Scientist: The target is a transcriptional regulator HTH-type FeoC domain-containing protein from Paracoccaceae, with this sequence: MLMDIRAYVQDRGRASLSDIALHFRRDPEALRGMLAHWVAKGTLRHQIAAPSCAKSTGCGGCSCDASGFETYEFIAPAAEFGS

The starting antibody Fv, numbered sequentially along its heavy chain (HC) and light chain (LC), is: VH: QVQLQESGAGLVKPSETLSLTCGVAGGSISGYLWSWIRQPPGKGLEWIGEIYVGVSPDYNPSLKSRVTISVDTSKSQFSLKLSSVTAADTAVYYCARDGGNSPYKSTLAYWGQGTLVTVSS VL: DIQMTQSPSILSASVGDRVTITCRASQSIYSYLAWYQQKPGKAPTLVIYDASKLQSGVPSRFSGTESGTEFTLTISSLQPDDFATYYCQQLYRYPTTFGQGTKLEIK

Co-folded model of the target and the binder:
């Protein structure tokens, strides 16, 4: 699972936690532990996108209490010295 | 310098369980990927599976129903059990560690010397 | 599963030759490719990691390159110590898989 999750995100460049959970058919909370491994190694970056409020002239941003989108981004390996 | 040494019975009867231990000296067992690889005599290398402390092990699907890999951090050891063995499981068994916590060092940089396990009546 | 097809199976060469061993992945593995050297009765030793990076302590006559799904190990001037069997391994997805090996023999 650990290597396959990294490969999934790398193939896409980035993926939301919900997309990853749907693909692997796993509970998002269990996946966070495995994704945290790759974040700690610097292979992935965990991002929570700020919610974008859909502002309407008549209502204000009631729907803008929306969740942040949790995404994981593949970080290209750092430049090598000596290559 | 980390050093790896395989140990266990060199002869196992068919249908029984092959059991090996890899002793780890000269380094931490946490923070690295620990693998078991085997090589039948005169043949190529086969990845059996691997373990990272705190994460469920990953196994070769061809062996998954029969294989268990575990780690004992207090003894600086990790182990392999392969159940229901046949003559096809005769091989040299290696333990190995990755090169470190870097994405660039996911490869097997450190190997034990290997131990032959023969499955025979 | 990702198949690693290694060629040739046996390569005969003389000291001083430039030799090339090829490994082809059945799908993209990016640079998650290692090369190992194995001498009879010994464990494999890492030669190249990340497709092209030389492991510490390995002579500079060894090099690795990649193009798409094709990976190449080159020994620029073969030495007596280099006669061995060479394996590639992909580390992109489980199960991680090895090529079937290339035996490099003295001609």
């Amino acid at each position: 699972m650990l290597m396959d999750i990294r490969a999934y995100v790398q193939d896409r460049g980035r993926a939301s936690l919900s997309d990853i959970a749907l693909h692997f058919r796993r509970d998002p909370e269990a996946l966070r532990g495995m994704l945290a491994h790759w974040v700690a190694k610097g292979t992935l970056r965990h991002q929570i996108a700020a919610p974008s409020c859909a502002k309407s002239t008549g209502c204000g941003g009631c729907s803008c209490d929306a969740s942040g989108f949790e995404t994981y981004e593949f970080i290209a390996p750092a430049a090598e010295f000596g290559s | 310098q980390v050093q790896l040494q395989e140990s266990g019975a060199g002869l196992v009867k068919p249908s029984e369980t092959l059991s090996l231990t890899c002793g780890v000296a000269g380094g931490s067992i946490s923070g690295y990927l620990w693998s078991w690889i085997r090589q039948p005599p005169g043949k190529g290398l086969e990845w059996i599976g691997e373990i990272y402390v705190g994460v469920s092990p990953d196994y070769n699907p061809s062996l998954k129903s029969r294989v268990t890999i575990s780690v004992d951090t207090s003894k600086s050891q990790f182990s392999l059990k392969l159940s229901s063995v046949t003559a096809a499981d005769t091989a040299v068994y290696y333990c190995a560690r990755d090169g470190g916590n870097s994405p660039y060092k996911s490869t097997l940089a450190y190997w034990g010397q290997g131990t032959l396990v023969t499955v025979s009546s | 599963d990702i198949q690693m097809t290694q060629s040739p199976s046996i390569l005969s060469a003389s000291v001083g030759d430039r030799v090339t061993i090829t490994c082809r992945a059945s799908q993209s593995i990016y640079s998650y490719l290692a090369w190992y050297q194995q001498k009879p009765g010994k464990a494999p030793t890492l030669v190249i990691y990340d497709a092209s990076k030389l492991q510490s302590g390995v002579p500079s006559r060894f090099s690795g390159t990649e193009s798409g799904t094709e990976f190449t190990l080159t020994i620029s001037s073969l030495q007596p110590d280099d006669f061995a069997t060479y394996y590639c391994q992909q580390l992109y997805r489980y199960p991680t898989t090895f090529g079937q090996g290339t035996k490099l023999e003295i001609k």

Colleague: All structures and outcomes here are computed predictions, so real binding may differ.

Scientist: What does LC Y30L do in CDR-L1?

Colleague: It is predicted to leave binding about the same. Tyr30 lies against target Gln10 and hydrogen bonds to Asp11, whereas leucine meets target Pro77 in a shifted pose. HC Tyr52 also moves from target His37 to Met34, so gains and losses may cancel. The starting design remains the parent sequence.

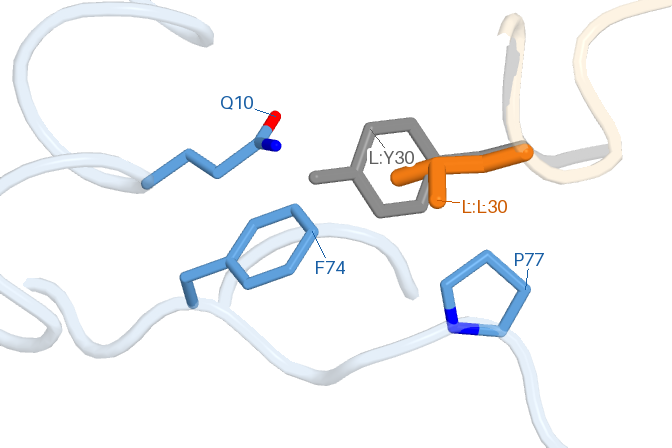
LC Y30L near target Gln10, Phe74 and Pro77, with the old binder laid onto the new pose, the old side chain gray, the new orange and target residues blue. These views use one predicted model apiece and draw its polar contacts as dashes; the discussion ignores those that don't recur across predictions.

Scientist: And LC Y94N, in CDR-L3?

Colleague: Expected affinity hardly moves, and the substitution is not kept. Tyr94 rests against target Met1 and Met3, and its backbone hydrogen bonds to Asp4. Asparagine retains only the Met3 contact, though new contacts from CDR-H3 to target Thr43 and Phe74 may compensate.

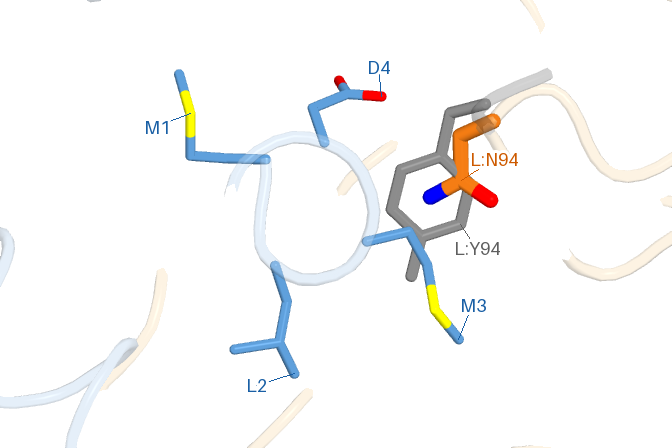
LC Y94N beside target Met1, Leu2, Met3 and Asp4.

Scientist: How does HC G100D fare in CDR-H3?

Colleague: The calculation has no real preference, so glycine stays. Gly100 only grazes target Lys41, and aspartate finds no stable partner. Simply placing an acid in the neighborhood of a lysine does not ensure a salt bridge.

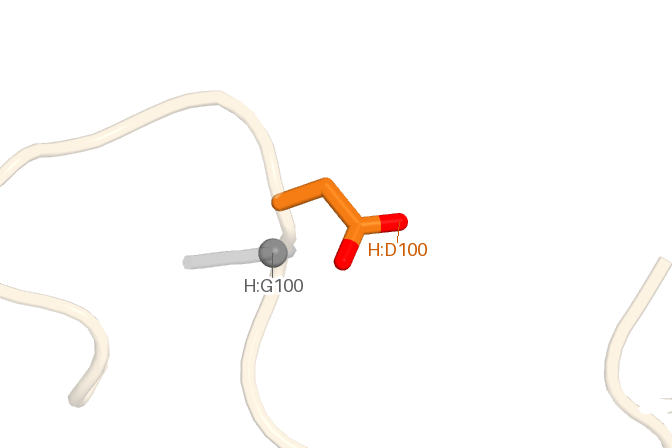
HC G100D, with no target residue close enough to be drawn.

Scientist: What about HC K105S in the same loop?

Colleague: It is predicted to strengthen binding and joins the parent sequence. Lys105 has no lasting target contact, while serine lightly touches target Arg6 and Lys41. The backbones of HC Pro103 and Tyr104 gain hydrogen bonds to target Thr43 and Arg6, respectively, and Tyr104 meets target Phe74 while losing its bond to Ala78. Removing a long, positive side chain near basic residues plausibly lets the loop settle.

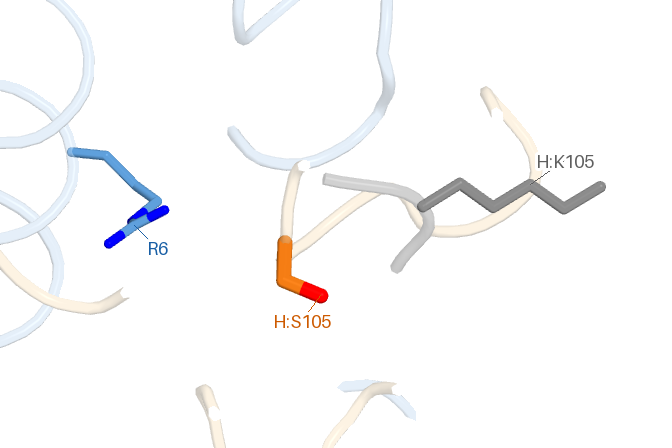
HC K105S near target Arg6, with the old binder laid onto the new pose.

Scientist: What happens with LC Y94D?

Colleague: The calculation favors it, and this design becomes the parent sequence. Aspartate preserves tyrosine's contacts with target Met1, Met3 and Asp4 and adds hydrogen bonds to the backbone from Met1 through Asp4. Backbone NH groups are exposed where a helix begins, which suits a carboxylate. That probably outweighs the nearby negative charge of target Asp4 and the loss of HC Tyr52's hydrogen bond to target His37.

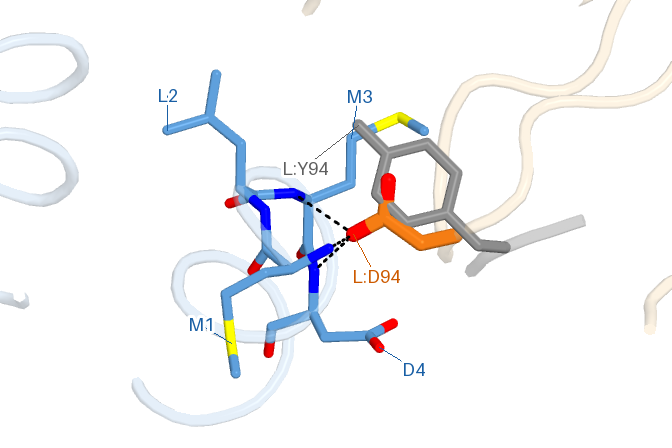
LC Y94D with target Met1 through Asp4.

Scientist: Suppose LC S31R and Y32H are made together in CDR-L1?

Colleague: Predicted binding is about level, and neither is carried forward. LC position 31 stays peripheral, brushing target Ala78 instead of Glu80 and Phe81. Histidine, like Tyr32, lies against target Arg6 and Gln10 and hydrogen bonds to Gln10, but it lacks the bond to Arg6. The smaller polar ring seems to do much of the same job.

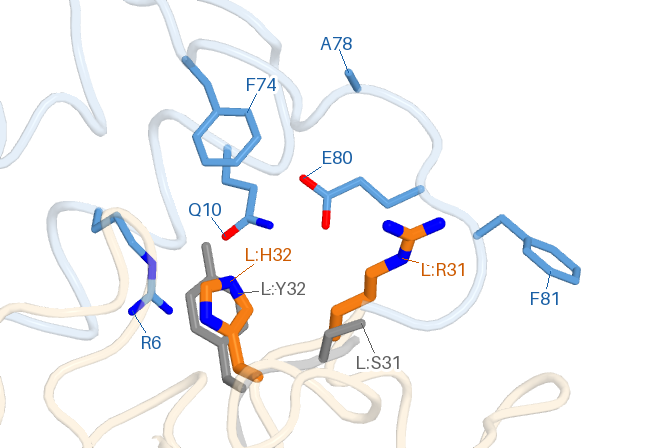
LC S31R and Y32H with target residues including Arg6, Gln10, Ala78 and Phe81.

Scientist: How about HC Y104E in CDR-H3?

Colleague: It is expected to make little difference to affinity, so tyrosine stays. Tyr104 nestles against target Thr43, Phe74 and Pro77 and hydrogen bonds to the Ile75 backbone, while glutamate holds no consistent contact. The contacts do not explain why that loss costs so little.

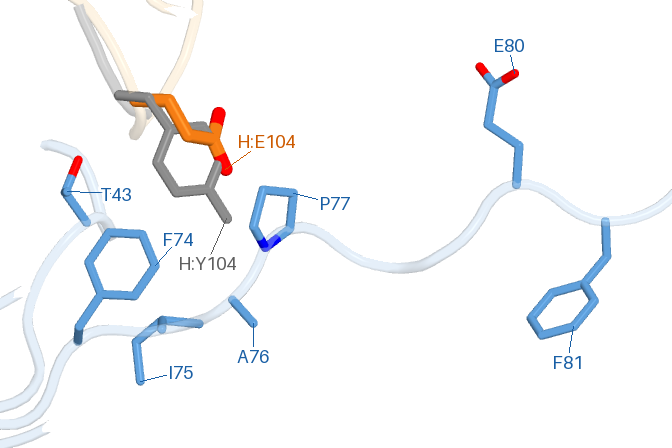
HC Y104E with target residues including Thr43, Phe74, Ile75 and Pro77.

Scientist: What comes of HC L33I in CDR-H1?

Colleague: The calculation treats the two alike, and leucine is retained. Leu33 touches target Leu2, whereas isoleucine touches His37. The different branching appears to exchange one contact for another of similar worth.

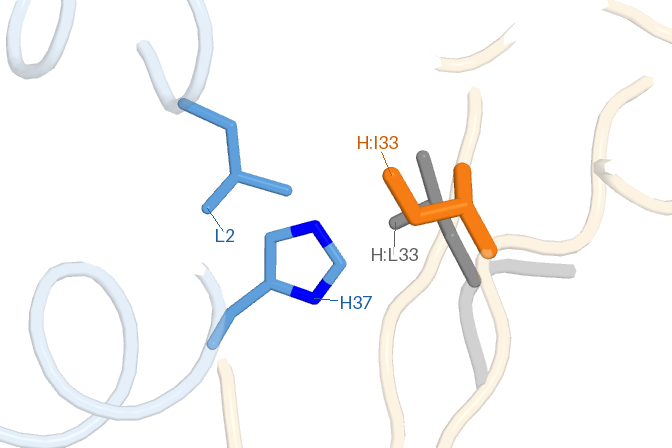
HC L33I near target Leu2 and His37.

Scientist: And HC Y52L, in CDR-H2?

Colleague: That is expected to enhance affinity, so Leu52 enters the parent sequence. Both side chains sit against target His37. A smaller aliphatic group may fit this helical surface more comfortably, but the unchanged contact offers no clear explanation.

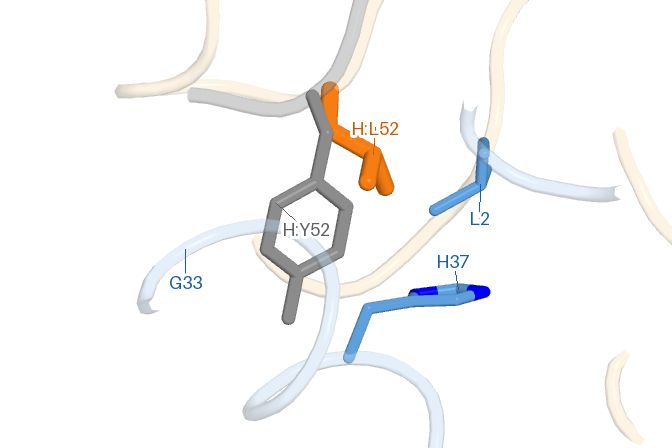
HC Y52L beside target Leu2, Gly33 and His37.

Scientist: What does HC D98I do in CDR-H3?

Colleague: It is predicted to weaken binding and is set aside. Asp98 forms a salt bridge with target Lys41, and isoleucine makes no persistent contact in its place. The likely cost is leaving that lysine without its countercharge.

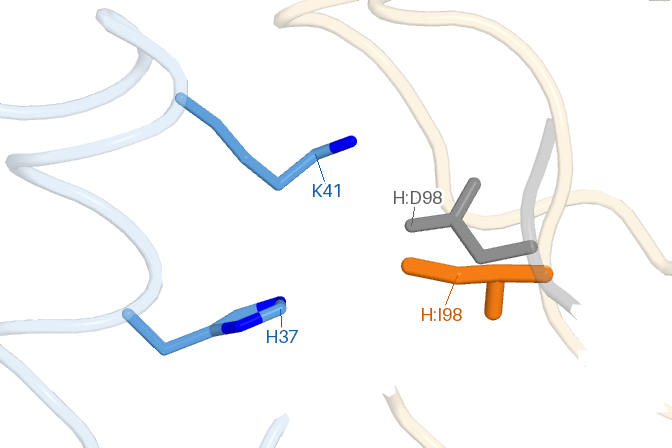
HC D98I near target His37 and Lys41.

Scientist: How does a design with LC Y92R and D94S in CDR-L3 compare?

Colleague: It comes out about even in the calculation, leaving the parent sequence unchanged. LC Arg92 replaces tyrosine's hydrogen bond to target Asp11 with a salt bridge and adds a hydrogen bond to Gln10. LC Ser94 loses aspartate's hold on the target backbone, keeping only its own backbone bond to target Asp4. A gain may offset a loss, but neither substitution is seen alone.

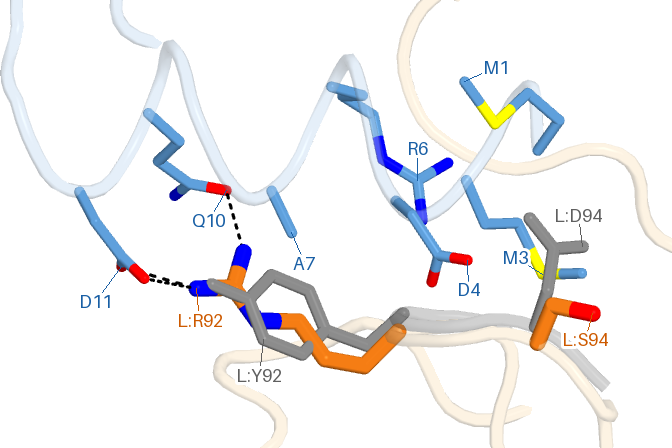
LC Y92R and D94S with target residues including Met1, Asp4, Gln10 and Asp11.

Scientist: What about LC Y30T?

Colleague: No appreciable change in affinity is expected, and it is not adopted. Threonine only skims target Gln10 and loses tyrosine's hydrogen bond to Asp11. Together with the leucine design, this suggests that the bond is dispensable.

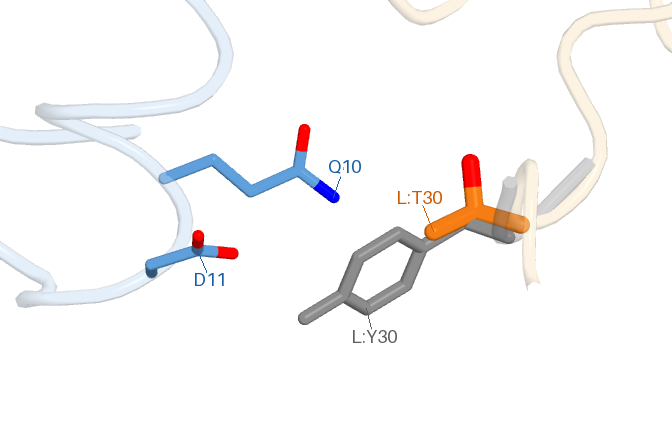
LC Y30T near target Gln10 and Asp11.

Scientist: And HC D58K in CDR-H2, combined with LC D94Y?

Colleague: The pair is strongly disfavored by the calculation and is dropped. HC Asp58 hydrogen bonds to the backbone of target Met1 and Leu2, while lysine makes only glancing contact with Met1 and Asp4. LC Tyr94 keeps just part of aspartate's hydrogen bond network. Removing both acids from around the target's amino terminus, and adding a positive charge, probably spoils the electrostatic match.

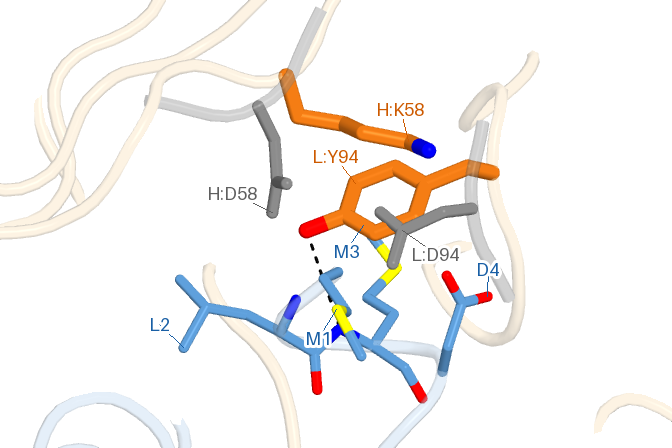
HC D58K and LC D94Y around target Met1 through Asp4.

Scientist: What is the result of HC D98W?

Colleague: Binding is predicted to weaken greatly, so Asp98 stays. The calculation cannot place this design reliably on the target, which leaves its contacts unknown. Tryptophan cannot replace the salt bridge to target Lys41, and its bulk may be hard to accommodate.

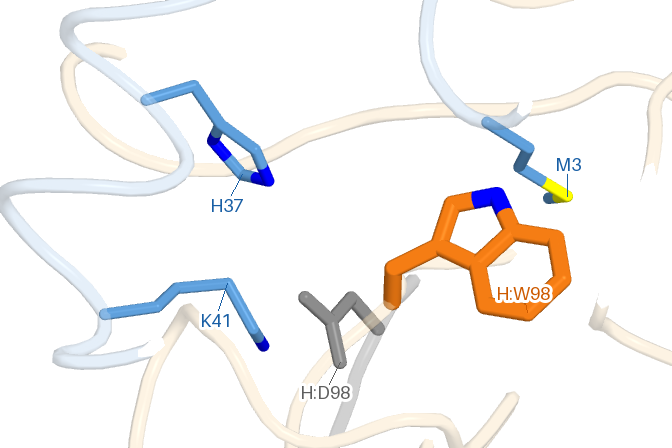
HC D98W laid onto the earlier design's pose, with target Met3, His37 and Lys41.

Scientist: How does LC D94Y behave by itself?

Colleague: It is expected to reduce affinity, and aspartate is kept. Tyrosine still covers target Met1 through Asp4, but its side chain hydrogen bonds only to the Met3 backbone. Surface contact seems a poor substitute for the polar network. The penalty is smaller than with HC D58K included, implying that Lys58 adds harm in that pairing.

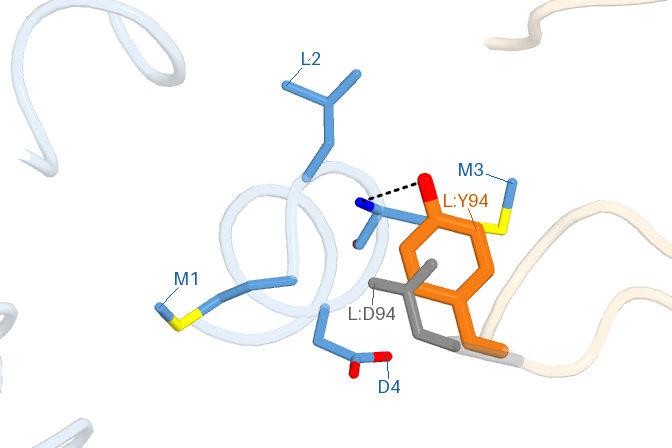
LC D94Y beside target Met1, Leu2, Met3 and Asp4.

Scientist: What if LC Y30T is paired with LC D94V?

Colleague: A large drop in affinity is predicted, so the parent sequence stands. Thr30 again only brushes target Gln10, and Val94 touches Met3 with none of aspartate's hydrogen bonds. Because Y30T alone is neutral, valine is the likelier cause, presumably because its nonpolar side chain cannot satisfy the exposed target backbone.

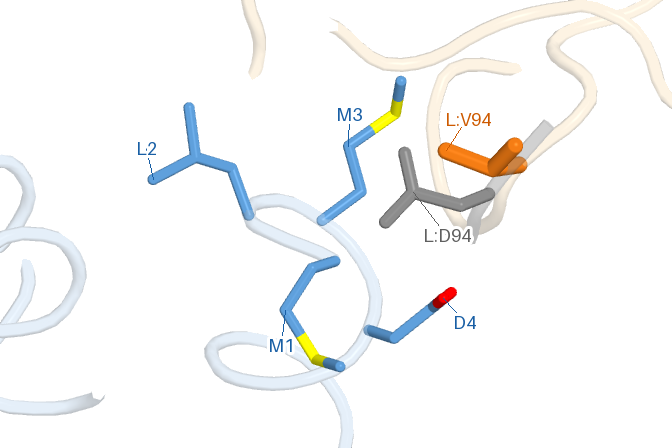
LC D94V with target Met1 through Asp4.

Scientist: And HC D98K?

Colleague: The calculation disfavors it heavily, and it is not kept. No dependable pose emerges, but reversing the charge would put a lysine where aspartate pairs with target Lys41, inviting repulsion. With isoleucine and tryptophan also disfavored, this position appears to need its negative charge.

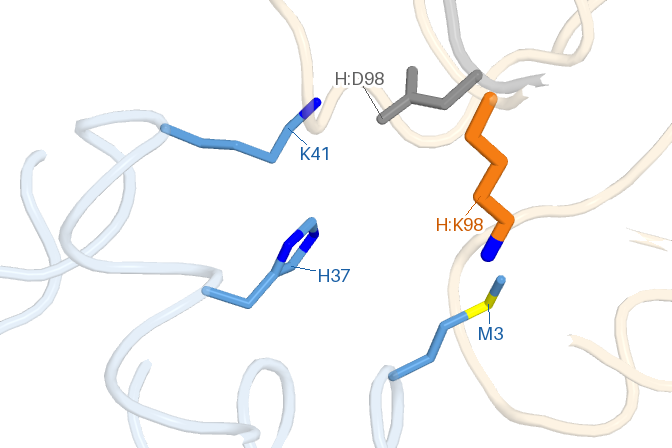
HC D98K laid onto the earlier design's pose, with target Met3, His37 and Lys41.

Scientist: What happens with HC S106D in CDR-H3 together with LC Y30H?

Colleague: The pair is predicted to strengthen binding, and both enter the parent sequence. Ser106 makes only faint contact with target His37, Trp38 and Lys41, whereas aspartate hydrogen bonds to His37 and forms a salt bridge with Lys41. LC His30 gives up tyrosine's bond to target Asp11 and merely grazes it and Gln10. The contacts suggest that HC Asp106 contributes, but no design separates the two substitutions.

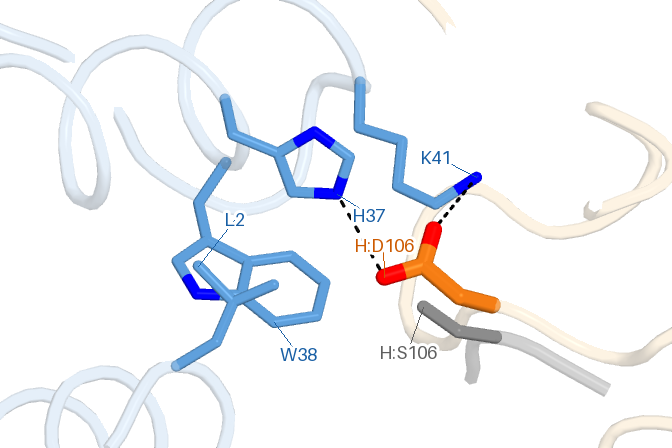
HC S106D with target Leu2, His37, Trp38 and Lys41.

Scientist: Which design is best overall?

Colleague: The one carrying HC Y52L, K105S and S106D with LC Y30H and Y94D. It is strongly favored over the start by the calculation, and its interface is predicted with confidence. Its sequence is: VH: QVQLQESGAGLVKPSETLSLTCGVAGGSISGYLWSWIRQPPGKGLEWIGEILVGVSPDYNPSLKSRVTISVDTSKSQFSLKLSSVTAADTAVYYCARDGGNSPYSDTLAYWGQGTLVTVSS VL: DIQMTQSPSILSASVGDRVTITCRASQSIHSYLAWYQQKPGKAPTLVIYDASKLQSGVPSRFSGTESGTEFTLTISSLQPDDFATYYCQQLYRDPTTFGQGTKLEIK

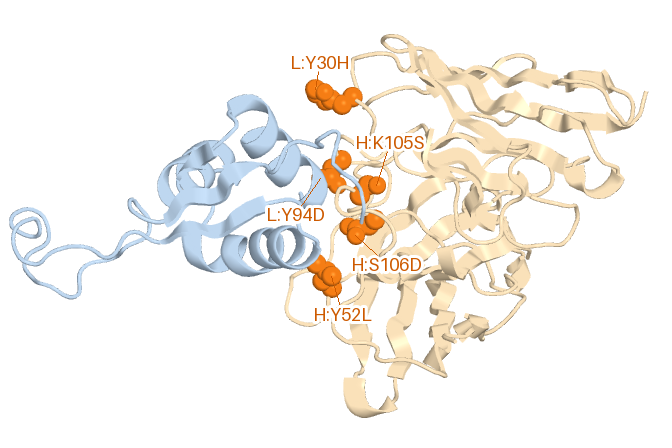
The whole final complex, with the target pale blue, the binder pale orange and side chains that differ from the start as orange spheres.

Scientist: So what does this target want from a binder?

Colleague: The predictions favor well-placed acids at two sites. At the target's amino terminus, LC Asp94 and HC Asp58 accept hydrogen bonds from the backbone. At target Lys41, HC Asp98 supplies a salt bridge, joined in the best design by HC Asp106. Nearby, they favor leucine over tyrosine at HC 52, against target Leu2 and His37, and a small, neutral serine over lysine at HC 105.

Around those sites, LC Tyr32, Leu91, Tyr92 and Arg93 engage the target helix from Arg6 to Asp11, while HC Leu33 and Val55 add nonpolar contact. LC 30 and HC 104 tolerate the replacements tried, even though tyrosine looks well engaged at both.

The changes to avoid, according to the predictions, are hydrophobic or positive side chains at HC 98, tyrosine or valine in place of LC Asp94, and lysine at HC 105 or, probably, HC 58.